Q: The target is large ribosomal subunit protein bL21 from Planctomycetota: MYAIICDGGRQYKVTEGLLVDIDYRETAETGDSIEFDRVLAIGADTGLKLGHPNVSGAKVTAEVVGLEQGKKVFIQKFSRRKNYDARTGHRQKYTRIVIKSINA

The starting antibody Fv, numbered sequentially along each chain, is: VH: QVQLVQSGAEVKKPGASVKVSCKASGYTFDDYFLSWVRQAPGQGLEWMGWILSDSDRTNYAQKLQGRVTMTTDTSTSTAYMELRSLRSDDTAVYYCARGSEGLYLFFPLWGRGTLVTVSS VL: DIQMTQSPSSVSASVGDRVTITCRASQGDSYGLAWYQQKPGKAPKLLIYAASRLQSGVPSRFSGSGSGTDFTLTISSLQPEDFATYYCQQASVKGQTFGGGTKVEIK

This is the structural model for those sequences.
């Protein structure tokens, strides 16, 4: 069984026990519970449930693992009148979670 | 086949430190919860902590805070557990255990264990 | 930290008996519970995960049930190879605490 959840304008296909990197949540601490009530779809061996836009009564629960930083993203600045190739290292922040349960 | 291969048995004196290794074999070292679990002779299983393998994020059992350090070396697919200020009651078999895809919170995979004996 | 209270500490049973082992978590989380079998001199073996799901290759005589704080491992018909110690485990990011164990002895 899987779910399609929506968080912060992104969609995620999740299964129970999966590690997922969602958009950074500054207040999320290790061990915190997160509920996702914007469940767009539930896929099971018995078939697919589609939401309108959300599947009624469905929720996905997760535990916060912590802050994760992804691969460095080089930010190329093109100064308006200074054409220089300055690269600054920036790691995109994520909140890593583990999917605990999918309830339809 | 995926295996967790642990370093050999060690004999230590009280006050010393020990560092046990756990090498993943048969696959690339992925981002999993890797836990260390110890078992004193005739006793039950005691969870020591976990490390998330590619981020070095850790969570240690409260009774071991300050004495344990868990690390990984992704270039060699090896996890390490170091226990400092050893006491005789740290004599145990030390296991590494980890999840697999879709089972990250559970331990389908275990090392064979490393006996650490602490004696004067 | 979540505490796991497992009972009984030991049981003596005959081949063919139904054996029931219980585990109580100090905080509810039915998804995070697992059961392990350990034979002397060997690492533990995962039997049941997520309270009731049978791990691949584990005989169907093993079953898990429960939710909230109360969980049960059942061996429907004890076999000689089931002589072992059994542990429950809370699988949480907060901690992965084991119960105290239940030693199953064959009469």
């Amino acid at each position: 069984m899987y779910a399609i959840i929506c968080d912060g304008g992104r969609q995620y296909k999740v299964t129970e026990g999966l590690l997922v990197d969602i958009d950074y949540r500054e207040t999320a601490e290790t061990g915190d519970s997160i509920e996702f009530d914007r469940v767009l779809a539930i896929g099971a061996d018995t078939g697919l449930k589609l939401g309108h836009p959300n599947v009624s009564g469905a929720k996905v629960t997760a535990e916060v693992v912590g802050l994760e930083q992804g691969k460095k993203v080089f930010i190329q600045k093109f100064s308006r009148r200074k054409n220089y190739d300055a690269r600054t290292g920036h790691r995109q922040k994520y909140t890593r979670i583990v999917i605990k349960s999918i309830n339809a | 086949q995926v295996q967790l291969v642990q370093s050999g048995a060690e004999v230590k004196k009280p006050g010393a430190s020990v560092k046990v290794s756990c090498k993943a074999s048969g696959y690339t070292f992925d981002d999993y919860f890797l836990s260390w679990v110890r078992q004193a002779p005739g006793q039950g299983l005691e969870w020591m902590g976990w490390i998330l393998s590619d981020s070095d994020r850790t969570n240690y059992a409260q009774k071991l805070q300050g004495r344990v350090t868990m690390t990984t070396d992704t270039s060699t697919s090896t996890a390490y557990m170091e226990l400092r200020s050893l006491r005789s009651d740290d004599t145990a078999v030390y296991y590494c255990a980890r999840g697999s895809e879709g089972l990250y919170l559970f331990f389908p995979l275990w090392g064979r264990g490393t006996l650490v004996t602490v004696s004067s | 930290d979540i505490q796991m209270t497992q009972s009984p500490s030991s049981v003596s049973a005959s081949v063919g008996d139904r054996v029931t082992i219980t585990c109580r978590a100090s905080q509810g989380d039915s998804y995070g519970l697992a059961w392990y079998q350990q034979k002397p001199g060997k690492a533990p073996k995962l039997l049941i995960y997520a309270a009731s799901r049978l791990q691949s290759g584990v005989p169907s005589r093993f079953s898990g049930s429960g939710s909230g704080t109360d969980f049960t491992l059942t061996i429907s018909s004890l076999q000689p190879e089931d002589f072992a110690t059994y542990y429950c485990q809370q699988a949480s990011v907060k901690g992965q605490t084991f119960g105290g164990g239940t030693k199953v002895e064959i009469k």

A: All structures and binding effects here are model predictions, so experiments might show something different.

Q: The first round changes V to S at position 93 of VL, in CDR-L3. The valine packs against the target's E63 and V65, and its backbone hydrogen-bonds to E63. What happens?

A: The calculation strongly disfavors it and finds no reliable pose. In this setting, serine probably cannot make up for the lost nonpolar contact with V65.

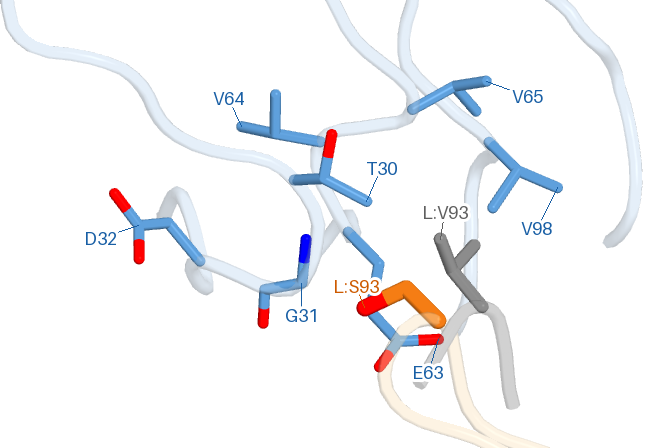
VL V to S at position 93, laid onto the parent's pose near target G31, E63 and V65, with the old side chain gray, the new one orange and target residues blue. Each close-up shows one of several predicted models, with close polar atoms joined by dashes; the text follows the consensus of the predictions, so the two can differ.

Q: What about F to Y at VH position 33, where the CDR-H1 ring rests on target L19 and V65?

A: Predicted binding is much weaker, with no convincing placement. Tyrosine adds only a hydroxyl, which may be crowded or stranded without a partner against these hydrophobic residues.

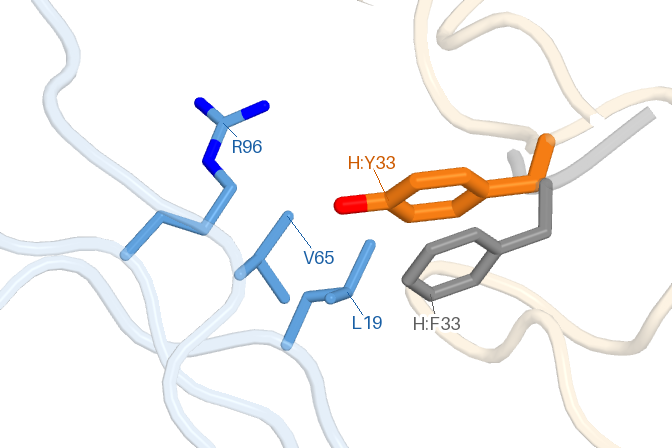
VH F to Y at position 33, laid onto the parent's pose beside target L19, V65 and R96.

Q: VL R53, in CDR-L2, forms a salt bridge with target E16. How does R to K at position 53 fare?

A: Predicted binding is essentially unchanged, so the parent sequence stays. Lysine keeps the bridge, suggesting that either positive side chain serves. Elsewhere, VH Y104 gains contact with target V98, while VH D31 loses its bridge to R96 and VH R57 stops packing on L67.

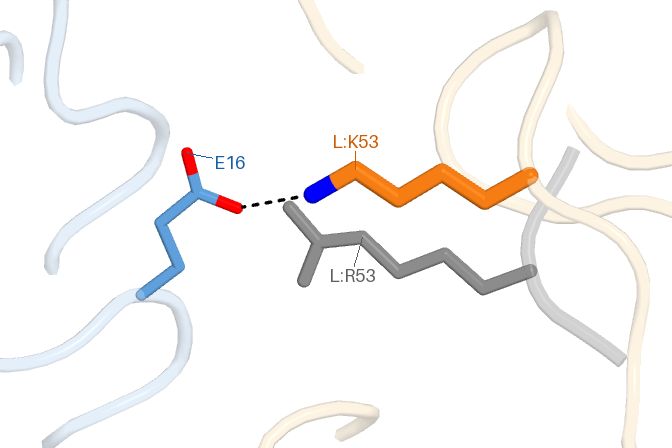
VH aside, this view shows VL R to K at position 53 with target E16.

Q: Next is L to P at VH position 52, a CDR-H2 leucine lying against target R96.

A: This is heavily disfavored by the calculation, and no dependable pose emerges. Proline is shorter and constrains the backbone, so it may both remove packing and distort the loop.

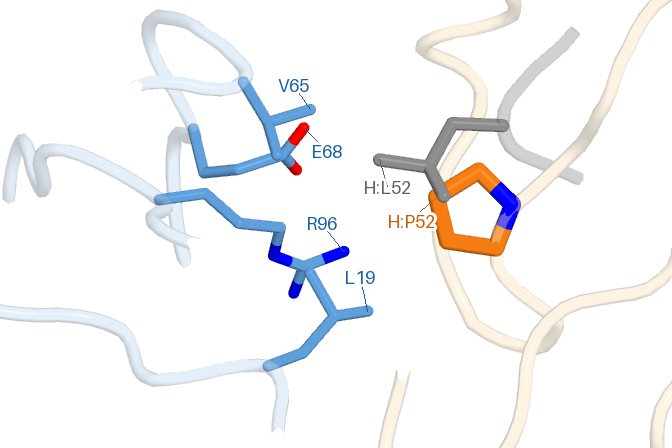
VH L to P at position 52, with target L19, V65, E68 and R96.

Q: VL S92, in CDR-L3, hydrogen-bonds to target E63. What does S to I at position 92 do?

A: It makes predicted binding far weaker and leaves the pose uncertain. Isoleucine has no hydroxyl to offer and probably pushes nonpolar bulk against the carboxylate.

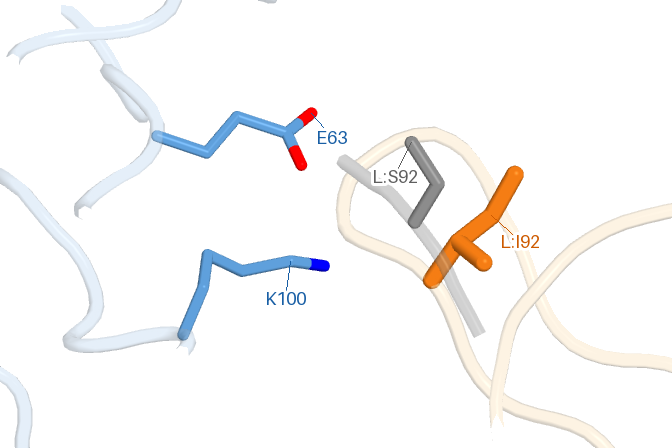
VL S to I at position 92, with target E63 and K100.

Q: In CDR-H3, VH Y104 packs on target L18 and L19. What comes of Y to K at position 104?

A: The calculation favors it, and this becomes the parent sequence. Lysine lies against target G17 instead. Meanwhile VH D31 loses its bridge to R96, and packing fades between VH L52 and R96 and between VH R57 and L67. The contacts do not explain the gain, though a positive charge may suit the neighborhood of target E16.

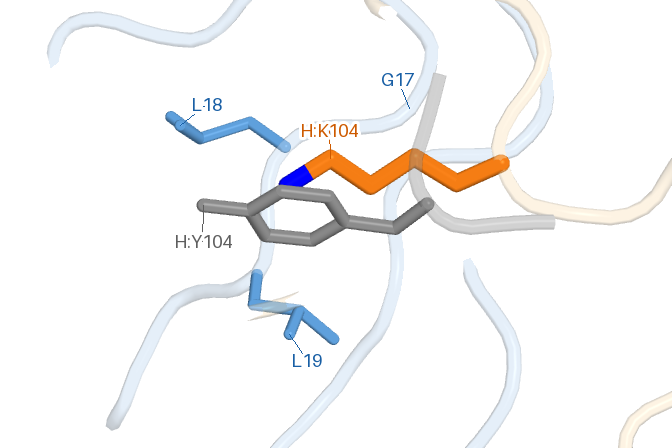
VH Y to K at position 104, with target G17, L18 and L19.

Q: This round combines three VH edits: D to E at position 31, Y to V at position 32 and R to K at position 57. D31 grazes target L19, and Y32 has no lasting contact. R57 packs on V65 and G66, hydrogen-bonds to the L67 backbone and pairs with E68.

A: Predicted binding stays about level, and none is carried forward. VH E31 brushes L19 and R96, V32 makes no stable contact, and K57 retains only the L67 bond. The backbone of VL A91 gains a hydrogen bond to target K100. Gains and losses may cancel, but the edits cannot be judged separately.

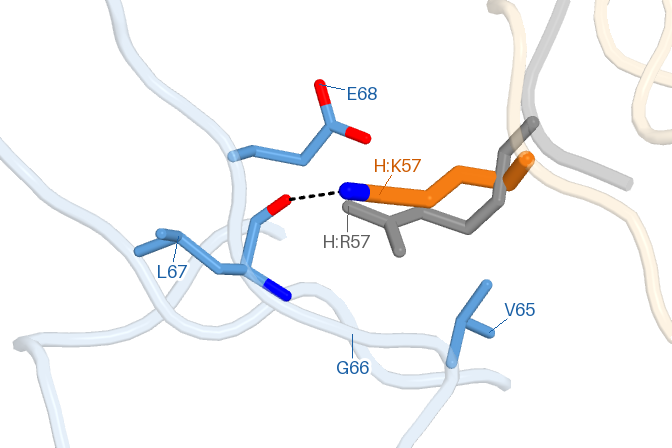
VH R to K at position 57, with target V65, G66, L67 and E68.

Q: VH L52 now only skims target L19, V65 and R96. How about L to E at position 52?

A: Predicted binding is far weaker, without a credible pose. A carboxylate may be costly beside hydrophobic L19 and V65 and acidic E68, even with R96 nearby. Together with proline, this suggests leucine matters more than its light contacts imply.

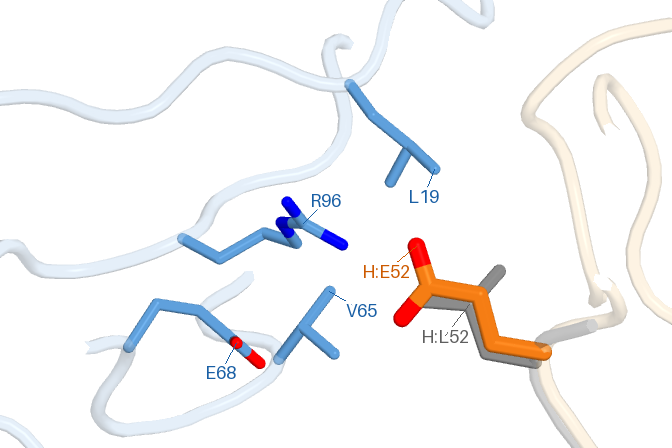
VH L to E at position 52, laid onto the parent's pose near target L19, V65, E68 and R96.

Q: VL D29, in CDR-L1, bridges to target K100 but sits near the like charge of E63. What follows from D to H at position 29?

A: The edit is disfavored by the calculation. Histidine holds no consistent target contact, so losing the K100 salt bridge probably costs more than relieving the repulsion saves.

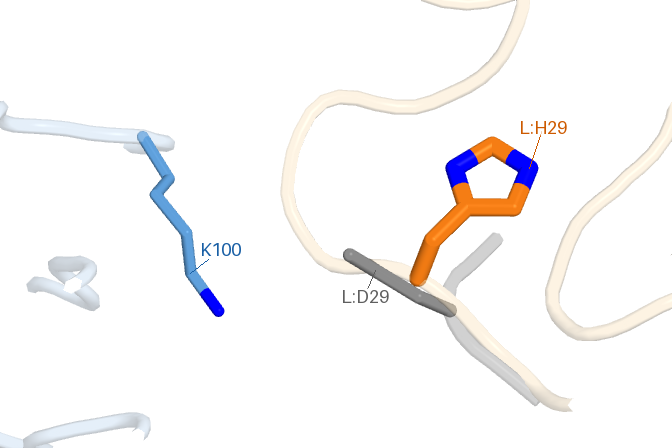
VL D to H at position 29, with target K100.

Q: And L to H at VH position 103, a CDR-H3 residue with no regular target contact?

A: Predicted binding is stronger, and the histidine joins VH K104 in the parent sequence. It packs on target E16 and G17, a polar edge that plausibly suits imidazole better than leucine. VH K104 gains a backbone-to-backbone hydrogen bond with G17 and packing on L18, while VH R57 regains its packing on L67. The whole loop may be seated better.

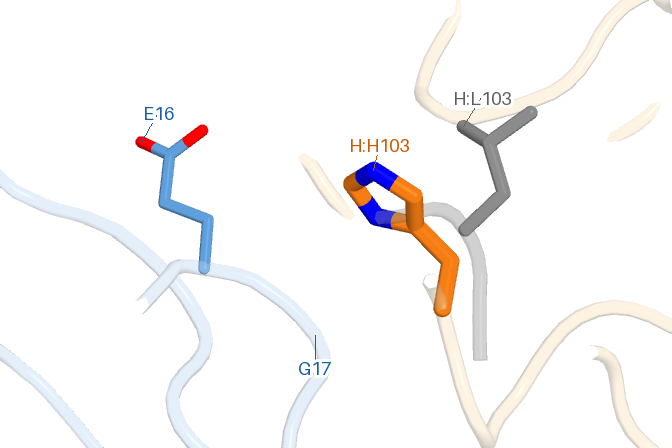
VH L to H at position 103, with target E16 and G17.

Q: In the same loop, VH E101 makes only glancing contact with target L18. What about E to M at position 101?

A: Here predicted binding is weaker. Methionine finds no steady partner, and VH K104 loses its packing on L18. The glutamate may help position the loop, although the contacts alone do not establish that.

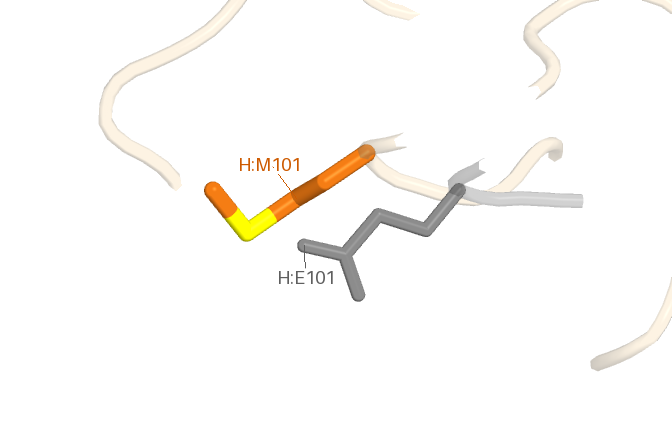
VH E to M at position 101, with no target residue near enough to draw.

Q: V to S at VL position 93 returns on the current parent sequence. The valine now packs on target G31, E63 and V65, with its backbone still bonded to E63.

A: Once more the calculation strongly disfavors it and settles on no clear pose. The CDR-H3 edits apparently do not compensate for removing valine's packing.

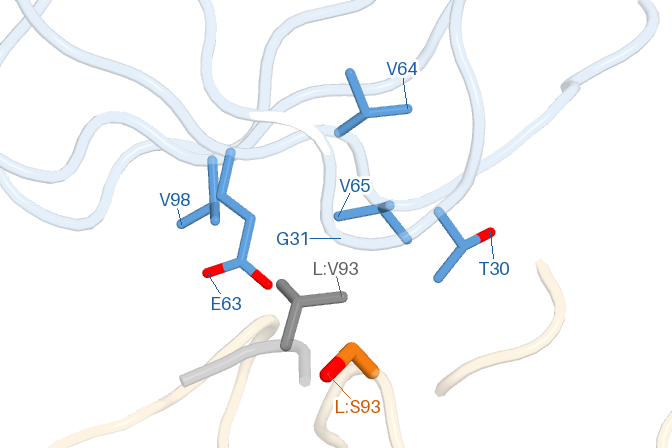
VL V to S at position 93, with target T30, G31, E63, V64 and V65.

Q: VH K104 bonds backbone-to-backbone with target G17 and packs on L18 and L19. What does K to E at position 104 bring?

A: Much weaker predicted binding. Glutamate packs on G17 and L19, but the backbone bond and L18 contact disappear. VH H103 also loses E16, while VH L52 gains packing on V65. Repulsion from target E16 is a plausible cause, fitting the order here: positive lysine, then neutral tyrosine, then negative glutamate.

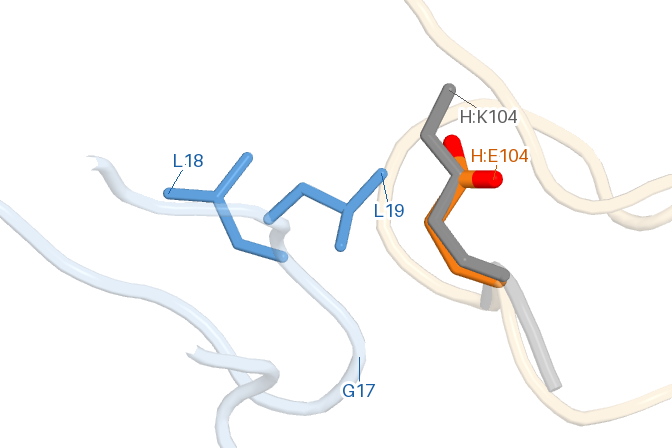
VH K to E at position 104, with target G17, L18 and L19.

Q: Another round combines Y to N at VH position 32, V to S at VL position 93 and G to S at VL position 95. Neither Y32 nor G95 has a persistent target contact. V93 still packs on G31, E63 and V65 and bonds to E63 through its backbone.

A: The combination is favored by the calculation, and all three enter the parent sequence. VL S93 hydrogen-bonds to the backbones of target G31 and V64, bonds to E63 through both side chain and backbone, and packs on V65. VH N32 just brushes L19, and VL S95 makes no steady contact. VH W50 and L52 gain packing on V65 as VH R57 loses it.

Serine at 93 fares badly alone, so one or both companions may let the loops adopt a shape that satisfies its hydroxyl. No single edit can take the credit.

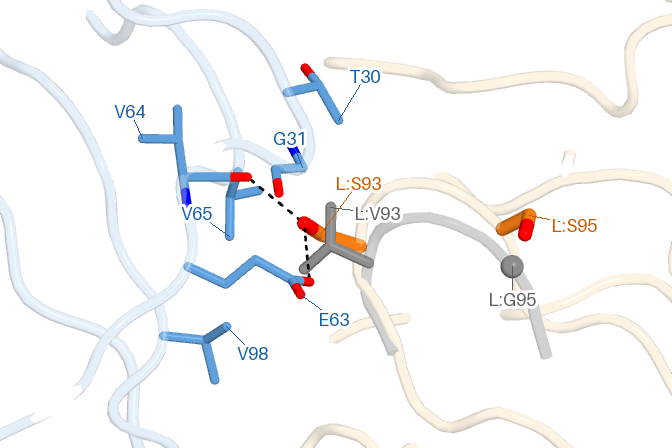
VL V to S at position 93 and G to S at position 95, with target G31, E63, V64 and V65.

Q: VH L52 now packs on target V65. What about L to G at position 52?

A: The calculation disfavors it sharply, yielding no trustworthy pose. Glycine removes the side chain and probably loosens the loop. Like proline and glutamate, it cannot supply leucine's nonpolar bulk on an ordinary backbone.

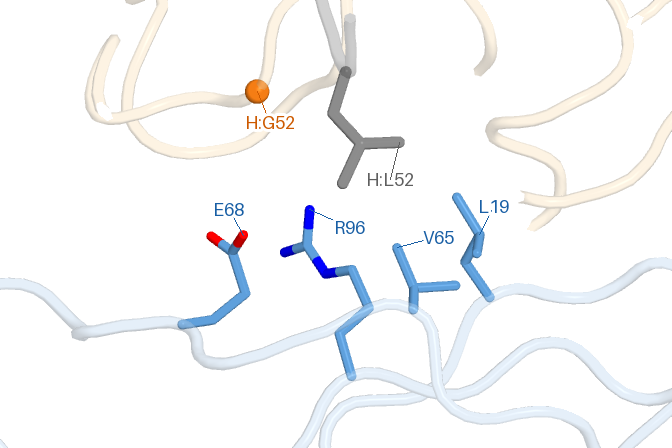
VH L to G at position 52, with target L19, V65, E68 and R96.

Q: Which design comes out best overall?

A: The one carrying VH N32, H103 and K104 with VL S93 and S95. Its predicted binding is far stronger than the starting design's, and its interface is modelled with confidence. Its sequence is: VH: QVQLVQSGAEVKKPGASVKVSCKASGYTFDDNFLSWVRQAPGQGLEWMGWILSDSDRTNYAQKLQGRVTMTTDTSTSTAYMELRSLRSDDTAVYYCARGSEGHKLFFPLWGRGTLVTVSS VL: DIQMTQSPSSVSASVGDRVTITCRASQGDSYGLAWYQQKPGKAPKLLIYAASRLQSGVPSRFSGSGSGTDFTLTISSLQPEDFATYYCQQASSKSQTFGGGTKVEIK

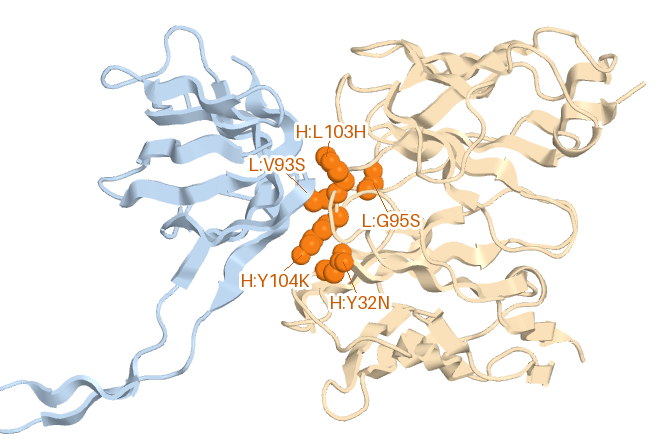
The final complex, with the target pale blue, the binder pale orange and side chains that differ from the start as orange spheres.

Q: What does this target want from a binder?

A: The predictions favor nonpolar cover over target L19 and V65: VH F33 on both, with W50 and L52 on V65, and VH L105 on nearby V98. At the target's E16 to L19 edge, they favor histidine at VH 103 and lysine at VH 104, with E101 retained.

Around this core, the modelled interface pairs opposite charges: VL R53, or lysine, with target E16, VL D29 with K100, VH D54 with R96, and VH R57 with E68, which VH S55 also hydrogen-bonds. Target E63 suits a small hydroxyl at VL 92. At VL 93, serine is favored only in the company of VH N32 and VL S95, so valine is otherwise the safer choice.

The predictions argue against a hydroxyl on VH F33, proline, glutamate or glycine at VH 52, nonpolar bulk at VL 92, losing the acid at VL 29, and a negative charge at VH 104.